Scientist: The target is ETFB lysine methyltransferase from Obtectomera: MRGVFSRGPPYTHLCSTYILDNAAIIKNRSVLDVGCGCGAGAIAAAMSNARTVVANDIDPFAVMATNINAELNKTKVETSTEDYIGKSCDDFDVILIGDMFYDEEFASILFAWLNRLSADNKMILIGDPGRHGLTEGRRSQMTLLASYELPQETRDENNGFTHTTVWRLNKL

The starting minibinder is: NSFPIKNLSEEEVEQKLKELKEFKKELKEMEKEATSEKQKKLYSALLESAKDIEKFLEKYLIFIKEEKK

A model of the two together, with the target as the first chain:
């Protein structure tokens, strides 16, 4: 079971900085943040004028943290503990995926699902610090949008990761 | 009533506290490196929230330990 705040490197804010810097891709869109953690990505989307935002995590502690953070940021974010993996997500235009590629078996399931969503014209943004499950083969199906240097003081605690990256999944 | 962090075991509370301590370090650095007011606002609020949740969990841990006496 993963914690509700940080799951190692600063991956829970991976898409948040990019979204705040590129608000146009979010404005007036319906956004689902899967594996939302503390809510950084979802809140960044709300701050960027998304039409609707749902922050999703199966851990109710994460949903509690997200609700607190959304209130502090004066943003409208709905929360959900539903398992969205495998679903069509008809209510959403944009899917944010945090640091979820940490093992091959789960990464395979996740990537198959995201490809189906992309084929259904969903925009898929993925934040990843270089996890094992985001292989070269999978990266070749994505477009690198941004790379952010990790803070020097946290690198030893971050399993040696030096950068975090934001990707968009290519349409097939 | 049903606050999502109720019913955590002593071990689970200790684990959440460890995660919060690491998260606070990350947020401080992200706030320091922020390049826009929106970034500063987001990371500052997350840091404030993490500190408040940490204080709550520390008190809850004391409550759990006192109940065992």

Where do they meet?

Colleague: The binder's first helix lies against target Pro60, Phe61 and Met64. Its second runs past the target's N-terminal stretch, and its third crosses helices bearing Thr17, Met47 and Asn69. All structures and outcomes here are computed predictions, unconfirmed by experiment.

Scientist: The first round pairs L20F with A45V. Binder Leu20 rests on target Phe5, while Ala45 grazes target Asn69, Leu72 and Asn73. What happens?

Colleague: The modelled interface deteriorates, and no reliable pose emerges. Both substitutions add bulk, so crowding is plausible, but either could be responsible.

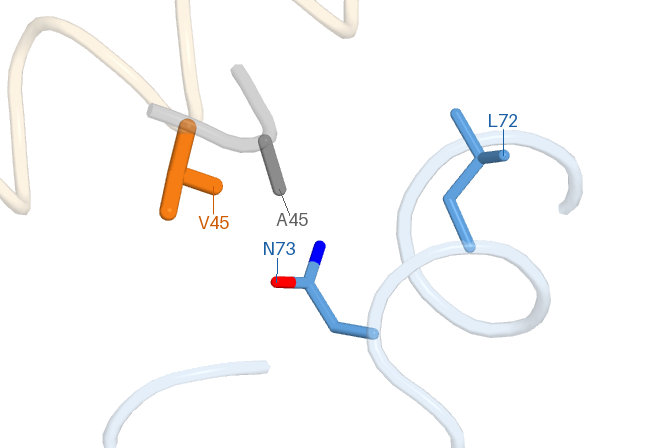
A45V near target Leu72 and Asn73, with the old side chain gray, the new one orange and target residues blue. Dashes in these pictures mark polar contacts in a single prediction; a bond that most other predictions lack is treated as absent in the text.

Scientist: What about L27F? Leu27, in helix 2, has no consistent target contact.

Colleague: Predicted affinity is higher, making this the baseline. Phe27 takes over target Cys38 from binder Phe23, probably because a ring reaches farther than leucine.

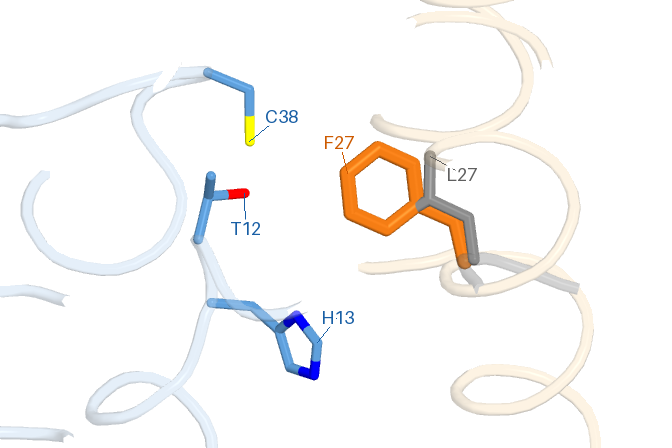
L27F with target Thr12, His13 and Cys38.

Scientist: Next come K38D and I53A in helix 3. Lys38 touches target Met47, and Ile53 covers target Phe61, Ala65 and Ile68.

Colleague: The modelled interface holds level, so the baseline stays. Asp38 meets target Leu20 and Met47, while Ala53 loses its contacts. Both substitutions may be harmless, or they may cancel.

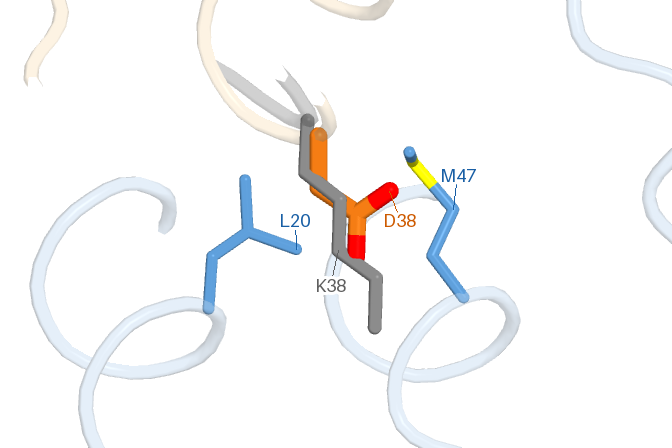
K38D with target Leu20 and Met47.

Scientist: And L42F? Leu42 sits against target Leu20, Ile43 and Met47.

Colleague: Predicted affinity is essentially unchanged, and leucine stays. The ring also reaches target Ser16, Ala40 and Ala44, but binder Tyr43 loses its hydrogen bond to Ser16, perhaps offsetting the extra packing.

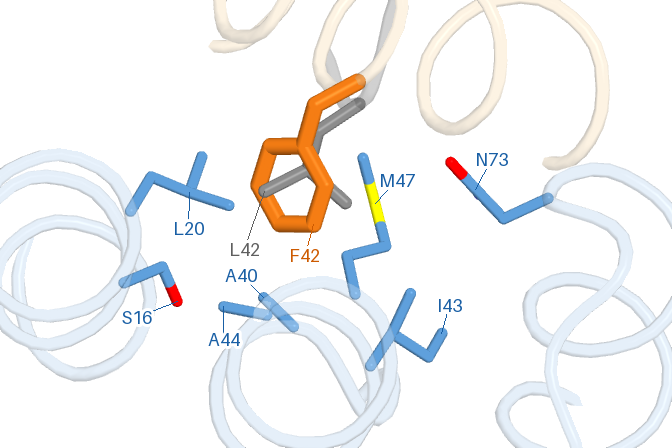
L42F among target Ser16, Leu20, Ala40, Ile43, Ala44 and Met47.

Scientist: How does E19R fare? Glu19, in helix 2, leans on target Ser6.

Colleague: The modelled interface improves, and the substitution is kept. Arg19 lies against target Phe5 and hydrogen-bonds to the backbone of Val4 and Pro9. A longer side chain without negative charge seems to suit this stretch.

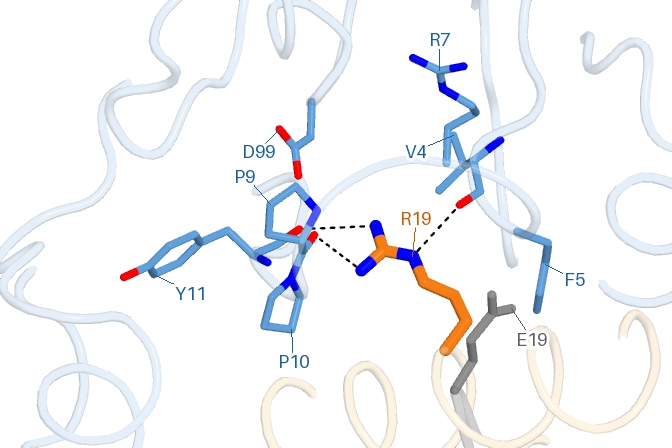
E19R with target Val4, Phe5 and Pro9.

Scientist: Y43F removes a hydroxyl. Tyr43 hydrogen-bonds to target Ser16 and Thr17, including the latter's backbone.

Colleague: Predicted affinity is lower, so tyrosine remains. Phe43 rests on target His13 without those bonds, which suggests the hydroxyl anchors helix 3.

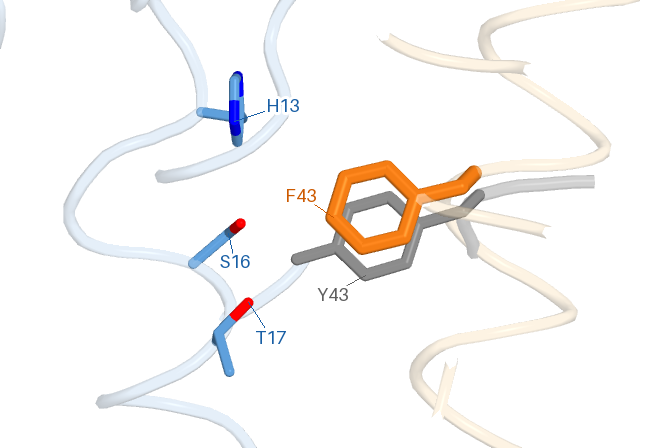
Y43F with target His13, Ser16 and Thr17.

Scientist: What of K16Y? Lys16 forms a salt bridge with target Asp59 and lies along Phe61.

Colleague: The modelled interface deteriorates, and lysine is retained. Tyr16 touches target Phe5 and Phe61 and hydrogen-bonds to Asp59, but a neutral bond apparently cannot replace the charge pair.

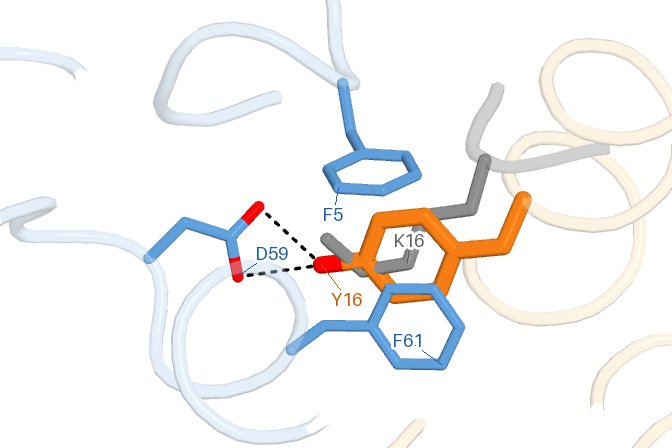
K16Y with target Phe5, Asp59 and Phe61.

Scientist: Now L42W, at the leucine facing target Leu20, Ile43 and Met47.

Colleague: Predicted affinity is far lower, with no dependable pose, so the substitution is dropped. The pocket accommodates phenylalanine, but tryptophan probably exceeds its capacity.

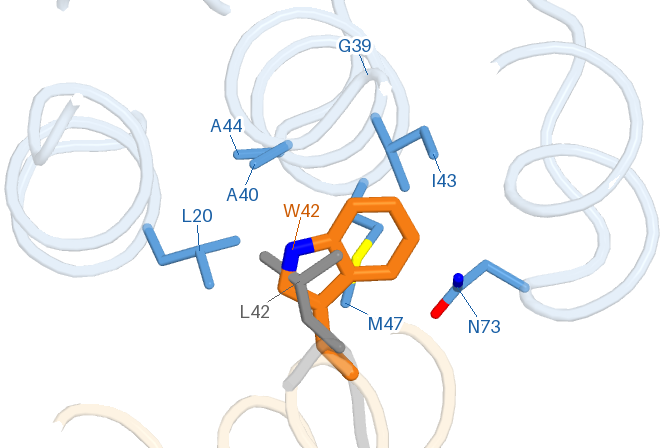
L42W laid onto the earlier design's pose, among target Leu20, Ala40, Ile43 and Met47.

Scientist: T35A alters the loop before helix 3, where Thr35 has no lasting target contact.

Colleague: The modelled interface deteriorates, and threonine stays. Ala35 makes no steady contact either, so contacts offer no explanation. Threonine often caps the start of a helix and might do so here.

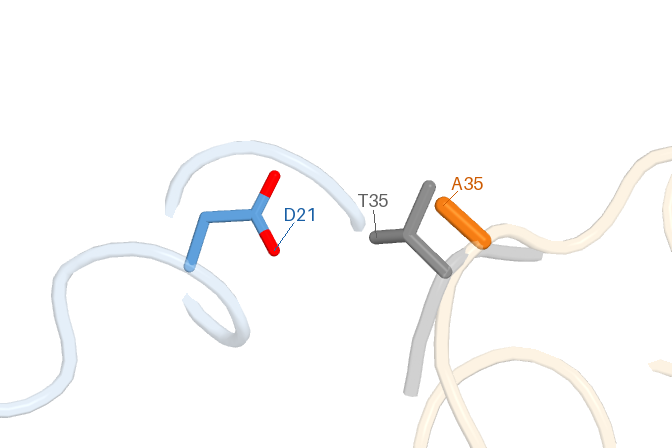
T35A with target Asp21.

Scientist: Then M30L with S49G. Met30 brushes target Thr12 and His13, and Ser49 hydrogen-bonds to target Asn69.

Colleague: Predicted affinity is far higher, and both enter the baseline. Leu30 settles on His13, while Gly49 only skims the target. Binder Ala45 gains target Leu72 and Asn73, and binder Glu48 gains Leu72, though Arg19 loses its bond to Val4. Removing the serine side chain may let helix 3 sit closer, but neither substitution can be credited alone.

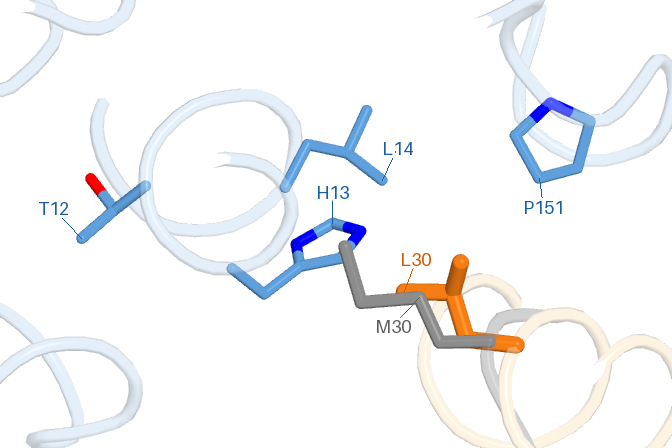
M30L with target Thr12 and His13.

Scientist: Does E26D matter? Glu26 lies against target Pro10 and His13.

Colleague: Predicted affinity hardly moves, so glutamate stays. Asp26 touches target Pro10 and Tyr11 and bonds to Tyr11's backbone, but nearby target Glu157 may repel it enough to cancel any gain.

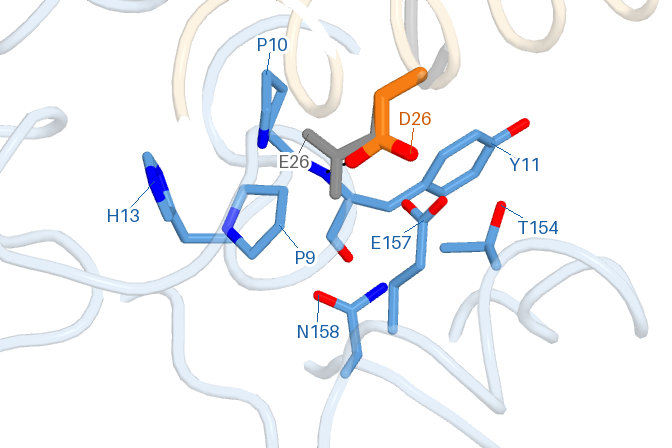
E26D with target Pro10, Tyr11, His13 and Glu157.

Scientist: Suppose that same glutamate changes by E26V, together with L20I at the leucine on target Phe5.

Colleague: The modelled interface is comparable, and neither is adopted. Ile20 keeps Phe5, and Val26 touches target Pro10, His13 and Thr154. Helix 2 gains contacts while binder Lys38 and Tyr43 lose some, possibly an even trade.

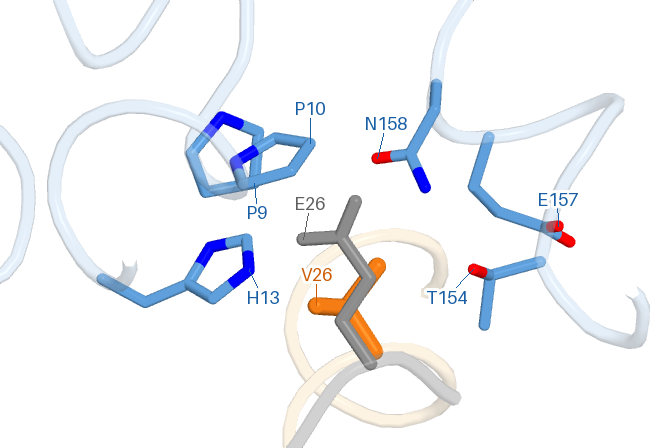
E26V with target Pro10, His13 and Thr154.

Scientist: What about R19F with L57V? Arg19 now touches target Phe5 and Ser6 and bonds to Phe5's backbone. Leu57 contacts target Phe61.

Colleague: Predicted affinity stays about the same, as does the baseline. Phe19 spreads over target Phe5, Ser6 and Gly8, and Val57 still reaches Phe61. Packing may stand in for arginine's hydrogen bond, although the paired substitution clouds that reading.

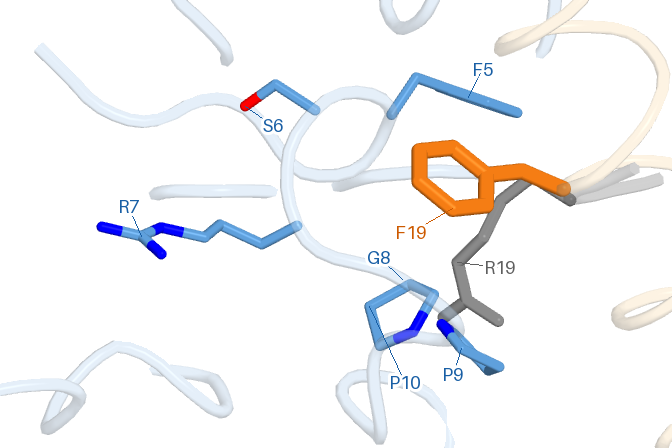
R19F with target Phe5, Ser6 and Gly8.

Scientist: And E33P? Glu33, late in helix 2, just reaches target Pro151.

Colleague: The modelled interface deteriorates, so glutamate is kept. Pro33 has no stable contact, and binder Ala45 loses target Asn73. Proline lacks the backbone hydrogen a helix needs and may distort the turn toward helix 3.

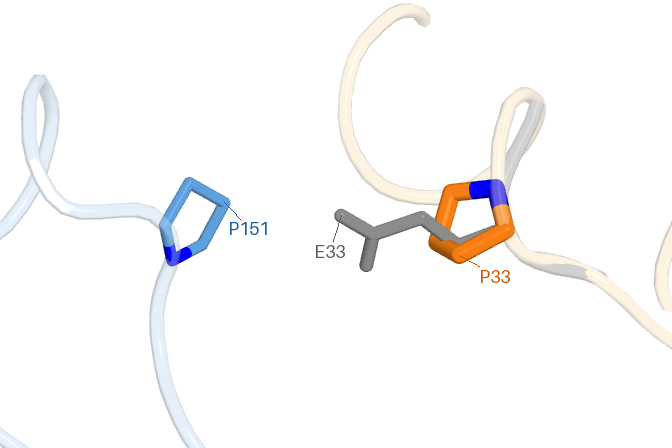
E33P with target Pro151.

Scientist: Consider F23E with F56L. Phe23 lies on target Phe5, Pro9 and Pro10, whereas Phe56 has no regular target contact.

Colleague: Predicted affinity is higher, and both carry forward. Glu23 merely grazes target Cys38, and Leu56 target Ile68. Binder Arg19 loses its bond to Phe5, and binder Leu20 its packing there, while binder Pro4 and Ile5 gain target Pro60 and Met64, respectively. Helix 1 may seat better, but the contacts reveal neither a clear cause nor which substitution helps.

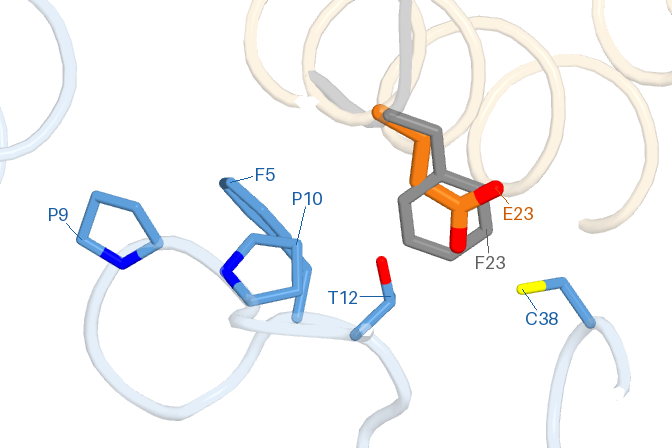
F23E with target Phe5, Pro9, Pro10 and Cys38.

Scientist: How about A45G? Ala45 rests against target Leu72 and Asn73.

Colleague: The modelled interface is no better or worse, so alanine remains. Gly45 scarcely reaches those residues, suggesting the methyl group contributes little.

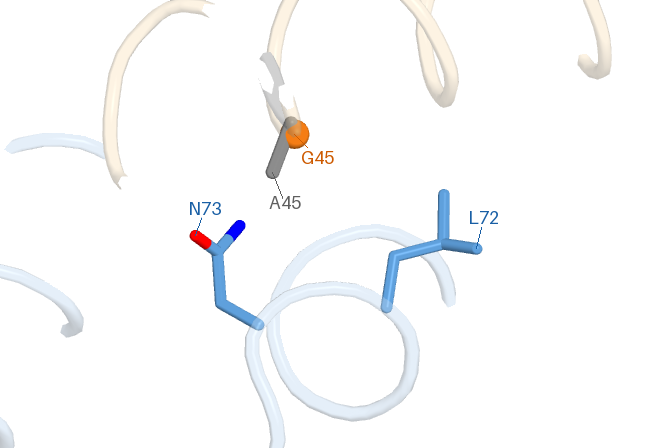
A45G with target Leu72 and Asn73.

Scientist: Which design is best overall?

Colleague: The one carrying E19R, F23E, L27F, M30L, S49G and F56L: NSFPIKNLSEEEVEQKLKRLKEEKKEFKELEKEATSEKQKKLYSALLEGAKDIEKLLEKYLIFIKEEKK

Its predicted affinity is far higher than the starting design's, and its interface is modelled with confidence.

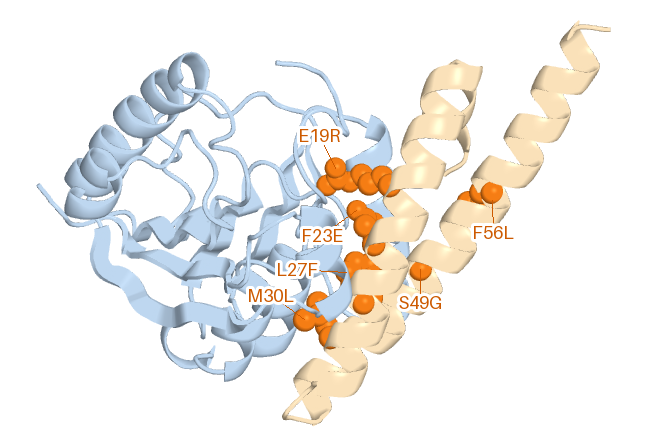
The final complex, with the target pale blue, the binder pale orange and side chains that differ from the start as orange spheres.

Scientist: So what does this target want from a binder?

Colleague: The predictions favor a positive charge at binder position 16 for target Asp59, tyrosine at 43 for target Ser16 and Thr17, and leucine or phenylalanine at 42 for the pocket around target Ile43 and Met47. They prefer phenylalanine to leucine at 27 and arginine to glutamate at 19. Leu30 with Gly49, and Glu23 with Leu56, are supported only as pairs.

Nonpolar binder residues at 4, 5, 53 and 57 cover the patch around target Phe61, though alanine at 53 is tolerated alongside K38D. Position 26 appears flexible, and 45 accepts alanine or glycine. The predictions argue against tryptophan at 42, proline at 33, alanine at 35, and enlarging 20 and 45 together.